# Fitting a helical minibinder to the sheet and loops of a phage protein

A phenylalanine on a loop beside a β-sheet was the most distinctive residue of the site on this phage protein. The binder was a helical miniprotein of 79 residues.

Target sequence: MKNFNKEVFDVLRTDAIIKTELGGEFIYQFVKGNDKTDIWITFSELNRSPGVYAENEEKTSNVMYQVDIWSMSPIKTQLKSAVQAAMKKLSFQRISTFPDYEMDTKIYRYGFRFLTEIMN

Starting binder: SELDDQLDELVRRMQQVRQRMQALAAKNPDVFRFMFLANPGASSSDSSSAFKEAVELDREYQQLQKEFAKVFVRKREAQ

The predicted pose of the binder on its target:
Amino acid sequence: MKNFNKEVFDVLRTDAIIKTELGGEFIYQFVKGNDKTDIWITFSELNRSPGVYAENEEKTSNVMYQVDIWSMSPIKTQLKSAVQAAMKKLSFQRISTFPDYEMDTKIYRYGFRFLTEIMN
Amino acid sequence: SELDDQLDELVRRMQQVRQRMQALAAKNPDVFRFMFLANPGASSSDSSSAFKEAVELDREYQQLQKEFAKVFVRKREAQ
């Protein structure tokens, strides 16, 4: 069963707009690493579910990823758009977004849920 | 450190929630895709119960992500 972690990592870290806006390749699977940066991206596969059945067999799977932009300052629309466009290259469609701001720590988050259907 | 221990525990808890989400999604197609569109209190059916559980797991996961970010910032400020 295909795992998209490498593909998601590569598509996000090689995007020119994302790299410019982050000031580097600050893309982490699951949780942030030790780099000192004020803006970074995390991603993870959240779950999978059965897709289409044919002949009493599961022919496809739906794969859900969560991608989060984290920042100590407001997150620019250009970065949000670049993340969505990068994921679309892998055939992931955005199904929801989760903007958030934590006042105590002054952290902004813009989260995405992405979904794709794959052949088994 | 105490903050590193807190971050480690939050990672473990987030992974546990993801495992529960995966188990639910495997048995209940589309539950996480449509969880906010369903009426989770409509009946005792497995589908209705699954949507309610999906919403609860999603809320728990998002809260853990926020807590991780808070502890991470505290660790960074202590350095």

Every gain, loss and unchanged result below, like every structure, was computed rather than measured. Each round made substitutions in the template, meaning the best design up to that point. Substitutions always refer to the binder.

## Helix 3 along the sheet and loops

Round 1 combined A26L, F68V, A69V and V73N. On the target, A26 had grazed R48 and P50, F68 had touched V31, A69 had met W70, and V73 had rested against T105 and I107. The set was predicted to be neutral and was not kept. V69 added target I107 while N73 lost it, possibly an even trade.

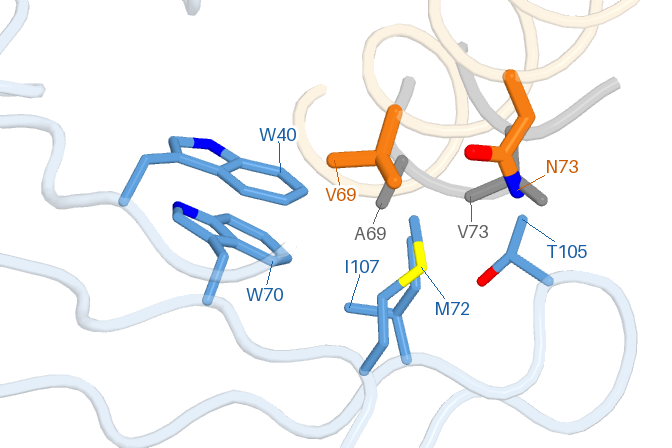
V73N and A69V near target W70, T105 and I107, with old side chains in gray, new ones in orange and target residues in blue. In every panel, a dashed line is a polar contact in that particular model; the discussion ignores those that don't recur across predictions.

Round 2 tried V73I alone, enlarging the valine beside target T105 and I107. This too was predicted to be neutral. The extra carbon reached target M72, apparently to little effect, and the valine stayed.

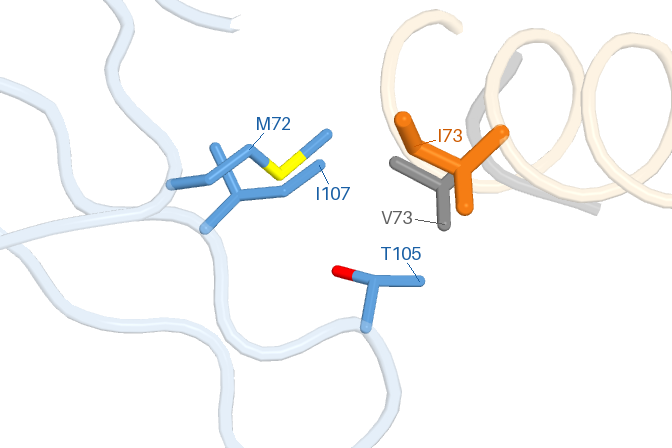
V73I beside target M72, T105 and I107.

In round 3, Q65T replaced a glutamine that hydrogen-bonded to target Q66, D68 and R109 and leaned on W70. The predicted effect was deleterious, so Q65 remained. Threonine kept only the tryptophan contact, probably because it was too short to reach the polar cluster. Glutamine has both the length and an amide that can donate and accept hydrogen bonds.

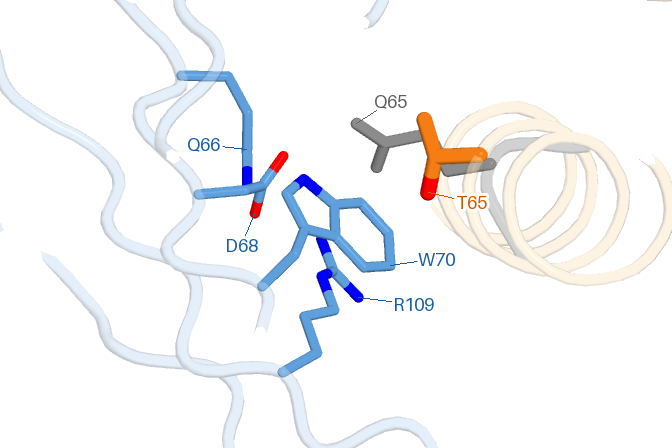
Q65T among target Q66, D68, W70 and R109.

Round 4 made R76Q, where arginine had formed a salt bridge with target D38 and a hydrogen bond to the T37 backbone. It was predicted to be beneficial and entered the template. Q76 only skimmed target K32, D35, K36 and T37, so its own contacts did not explain the gain. Removing a positive charge near those lysines may have helped, as may new packing of binder F36 on target F98.

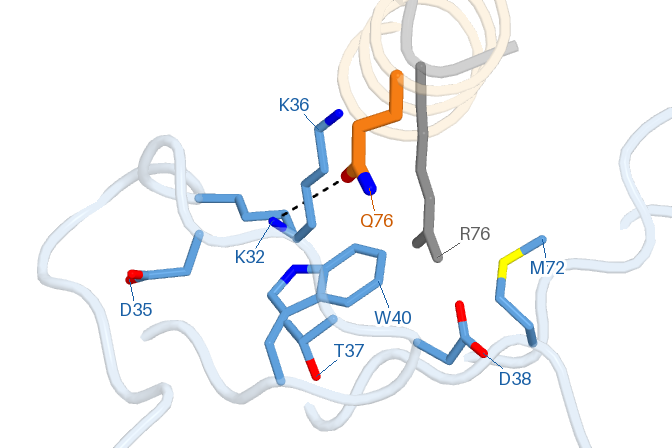
R76Q by target K32, K36, T37 and D38.

## The hydrophobic patch at target F30 and L46

Round 5 took the hydroxyl off a tyrosine lying against target L46, through Y61F. The prediction was deleterious, and tyrosine was retained. F61 touched both target F30 and L46, leaving no clear explanation in its contacts.

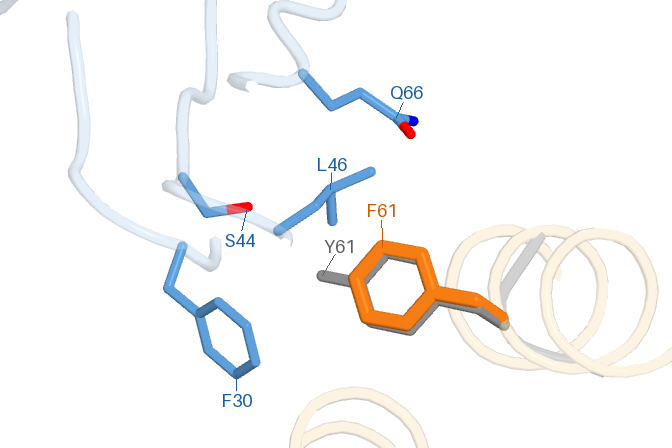
Y61F with target F30, S44, L46 and Q66.

Round 6 brought R18L, Q22N and F68H. R18 had lain on target F30 and bonded to the E45 backbone, Q22 had met target N47 and the R48 backbone, and F68 had covered target V31. Together they were predicted to be beneficial, and all were carried forward. L18 spanned target F30 and L46, N22 and H68 kept their predecessors' partners, and binder F36 shifted onto target L46 and M64. Leucine plausibly suited this greasy patch better than arginine, although its share of the gain was not isolated.

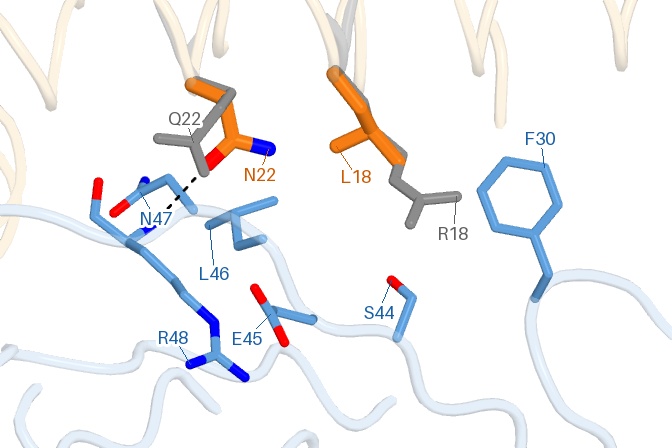
R18L and Q22N facing target F30, E45, L46, N47 and R48.

Round 7 shortened that leucine between target F30 and L46 with L18V. This was predicted to be deleterious and was dropped. Valine still touched both, but binder F36, L37 and K66 lost packing on target L46, I95 and D100, respectively. Its shorter reach or weaker helix preference may have changed how the binder sat.

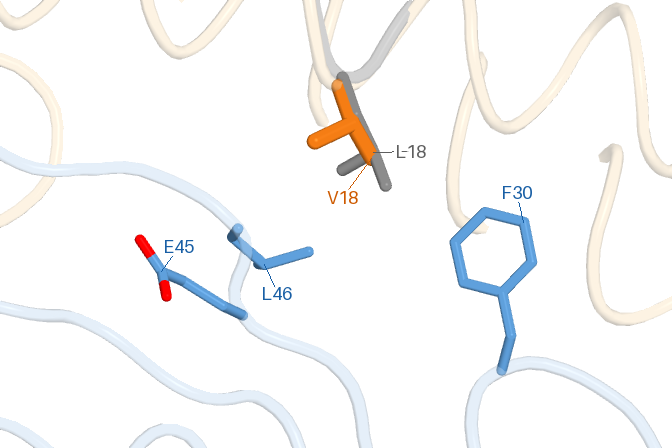
L18V near target F30, E45 and L46.

Round 8 joined L18F, M21R and Q62N. L18 had bridged target F30 and L46, M21 had touched L46, and Q62 had bonded to target Q66 and R109 while resting on F98. The combination was predicted to be strongly deleterious and was discarded. R21 and N62 kept their partners, but F18 hardly reached the target, and binder V11, M14 and Q15 all came off F30. The bulky ring may have displaced helix 1, though the new charge beside target L46 could also have contributed.

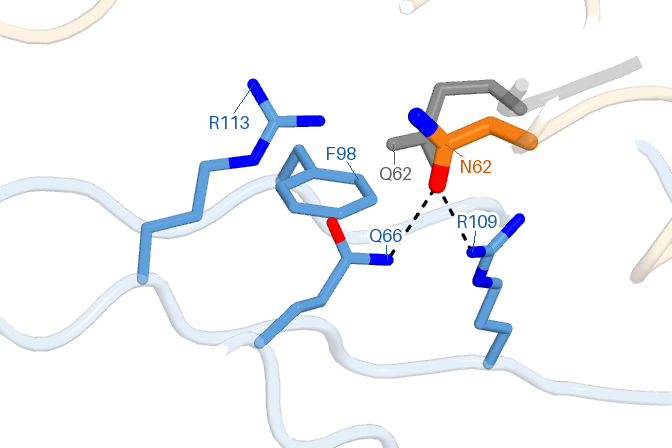
Q62N with target Q66, F98, R109 and R113.

## The far end of helix 3

Round 9 comprised N22Q, F32A, F72Q and R74K. N22 had met target N47 and the R48 backbone, F32 had covered target N47 and M64, and F72 had lain along target K32, while R74 had no lasting partner. The predicted result was neutral, leaving the template unchanged. A32 largely lost contact, whereas Q72 added hydrogen bonds to target N34 and the G33 backbone, so losses and gains may have cancelled.

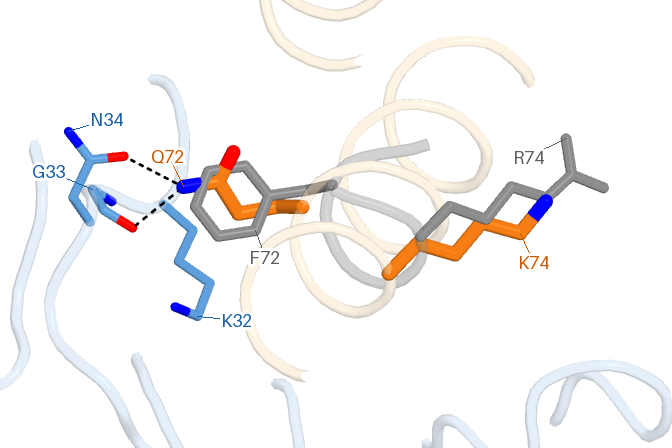
F72Q and R74K with target K32, G33 and N34.

Round 10 repeated V73I, now with the valine only brushing target M72 and I107. Again it was predicted to be neutral and was not adopted. Isoleucine settled against both residues, but that packing seemed insufficient by itself.

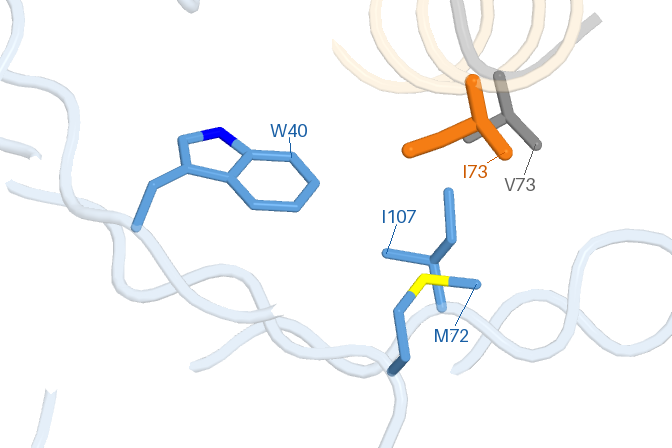
V73I near target W40, M72 and I107.

## The middle of helix 3 and its neighbours

Round 11 introduced D58E, H68I and K70T. D58 had paired with target R113, H68 had touched target V31, and K70 had formed a salt bridge with target D104 while contacting T105. This was predicted to be strongly deleterious, and none was kept. E58 and I68 held their partners, but T70 lost the salt bridge, and binder M21 and F36 left target L46. The lost charge pair could have mattered, as could adding β-branched residues to a helix.

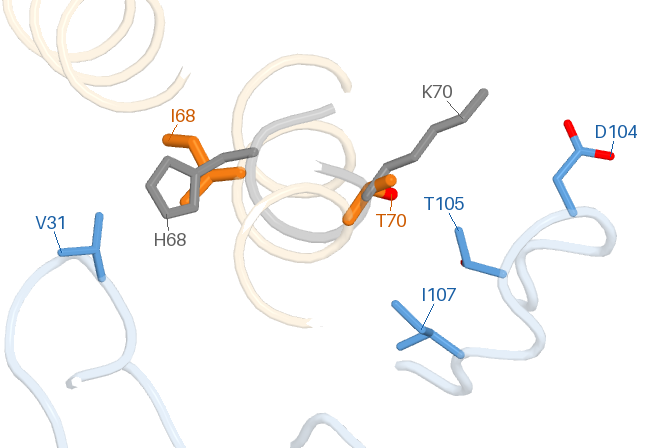
K70T and H68I with target V31, D104 and T105.

Round 12 made M14F, Y61N and K75S. M14 had sat on target F30 and V31, Y61 had touched target L46 and bonded to S44, and K75 had grazed target N34. The prediction was strongly deleterious, and the template stood. The binder could no longer be placed reliably, so no new contacts could be read. Crowding at position 14 and a gap at 61 were possible causes.

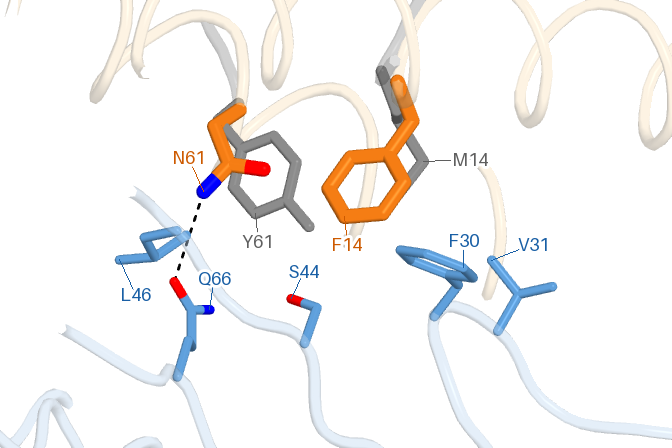
Y61N and M14F with target F30, V31, S44 and L46.

Round 13 returned to Y61F alone, with the tyrosine now bonding to target S44 as well as touching L46. Here it was predicted to be neutral and was not taken up. F61 exchanged the hydrogen bond for contact with target F30. Set beside round 5, this suggested that the hydroxyl's value depended on its surroundings.

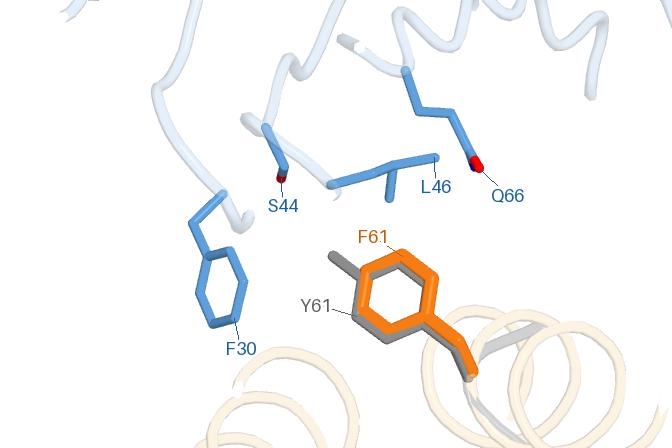
Y61F beside target F30, S44 and L46.

Round 14 grouped A26N, D58E, Y61F and K70Q. On the target, A26 had skimmed R48 and P50, D58 had paired with R113, Y61 had met S44 and L46, and K70 had engaged D104 and T105. The group was predicted to be deleterious and was set aside. Q70 lost the salt bridge, and binder M21 and F36 again left target L46. The echo of round 11 pointed to D58E or the loss of K70, without separating them.

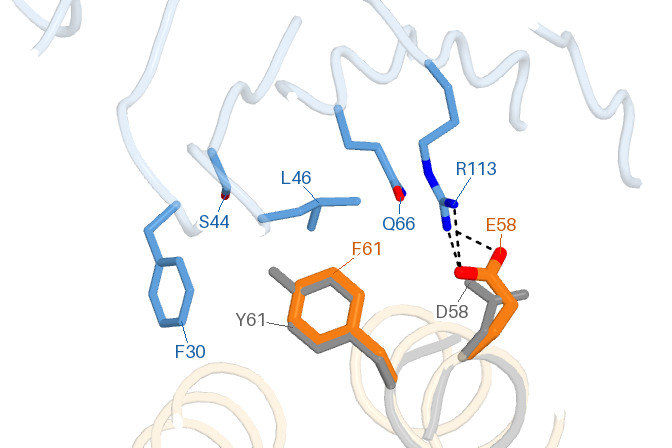
Y61F and D58E near target F30, S44, L46 and R113.

## The target's charged loops

Round 15 combined A23D, K66R, F72E and V73I. A23 had no regular partner, K66 had paired with target D100 and E102, F72 had lain on target K32, and V73 had brushed target M72 and I107. The set was predicted to be beneficial and became the template.

I73 nestled against target W40, M72 and I107, while R66 kept the D100 salt bridge despite lying near target R109. E72 stayed on target K32, and binder K75 and Q76 gained hydrogen bonds to target N34 and K32, respectively. D23 remained out of steady contact. An acid plausibly suited the lysine-bearing loop, and since V73I alone had been neutral, the gain probably needed at least one of its companions.

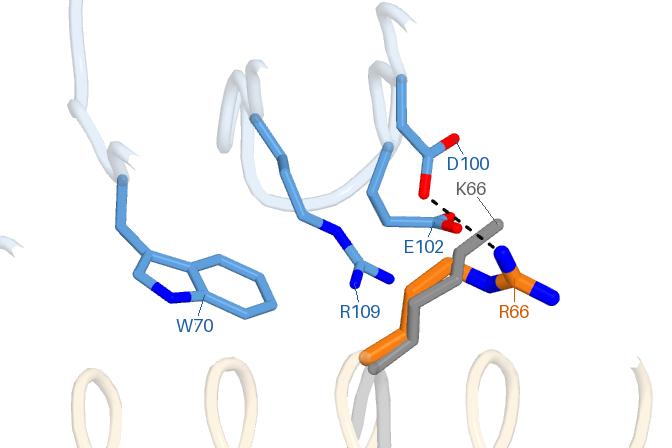
K66R among target W70, D100, E102 and R109.

Round 16 tested F32Q, H68V and Q76Y. F32 had covered target N47 and M64, H68 had touched target V31, and Q76 had bonded to target K32, D38 and the T37 backbone. The predicted effect was strongly deleterious, so nothing was retained. Y76 lay against the loop without those hydrogen bonds, Q32 moved to target S49, and binder L18 lost target F30. Several parts of the interface seemed to loosen together.

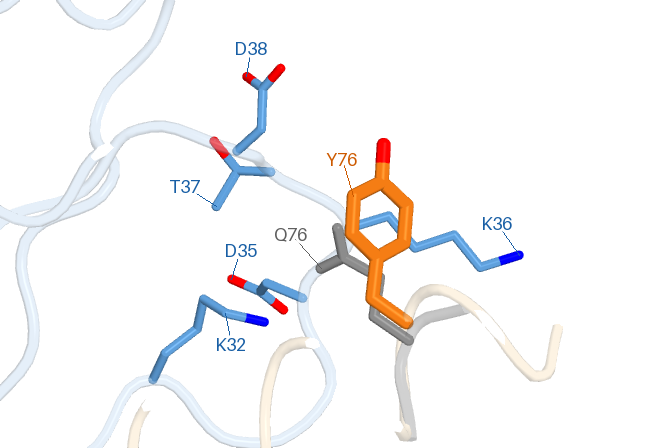
Q76Y beside target K32, K36, T37 and D38.

## Helix 1 at target F30 and V31

Round 17 applied M14F, L18F and H68I. On the target, M14 had touched F30 and V31, L18 had spanned F30 and L46, and H68 had met V31. These were predicted to be strongly deleterious and were left out. Both new rings reached target F30, but F14 lost V31, F18 lost L46, and binder V11 and Q15 came away from F30. As in round 8, extra bulk may have pushed helix 1 out of place.

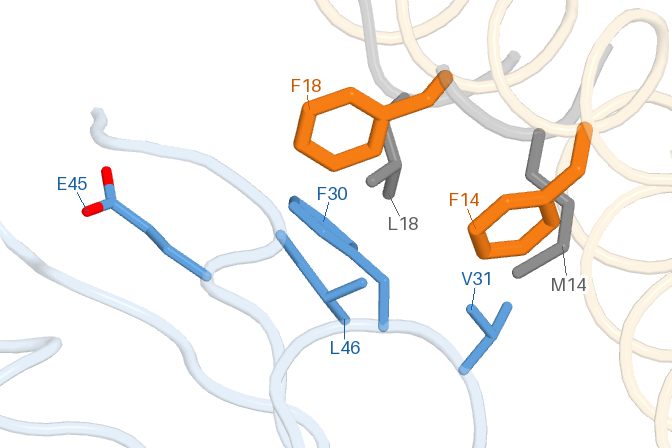
L18F and M14F around target F30, V31, E45 and L46.

## The interface as a whole

The best design came from round 15 and was predicted to be far better than the start. It carried R18L, Q22N, A23D, K66R, F68H, F72E, V73I and R76Q.

Final binder: SELDDQLDELVRRMQQVLQRMNDLAAKNPDVFRFMFLANPGASSSDSSSAFKEAVELDREYQQLQREHAKVEIRKQEAQ

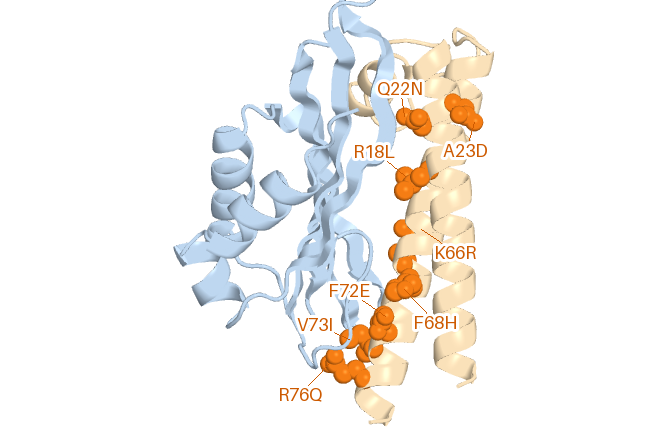
The final complex, with the target in pale blue, the binder in pale orange and side chains that differ from the start as orange spheres.

Around target F30, V31 and L46, the predictions favored moderately sized hydrophobic side chains: binder V11, M14, M21 and especially L18, where valine fared worse. Tyrosine at 61 matched or outdid phenylalanine, and binder F32 and F36 covered the adjoining sheet near target M64. The clearest polar preference was binder Q65, long enough to reach target Q66, D68 and R109, with binder Q62 joining the same network.

Toward the edges, the favored design paired D58 with target R113 and R66 with target D100. It placed E72 and Q76 by the target's K32 loop and I73 against target W40, M72 and I107. Of these, only glutamine in place of arginine at 76 showed a predicted benefit on its own.

The predictions argued against shortening binder positions 18 or 65. Less directly, since the evidence came from combinations, they also disfavored phenylalanine at 14 or 18, lengthening D58 while removing K70, and giving up the hydrogen bonds of Q76 along with the ring of F32.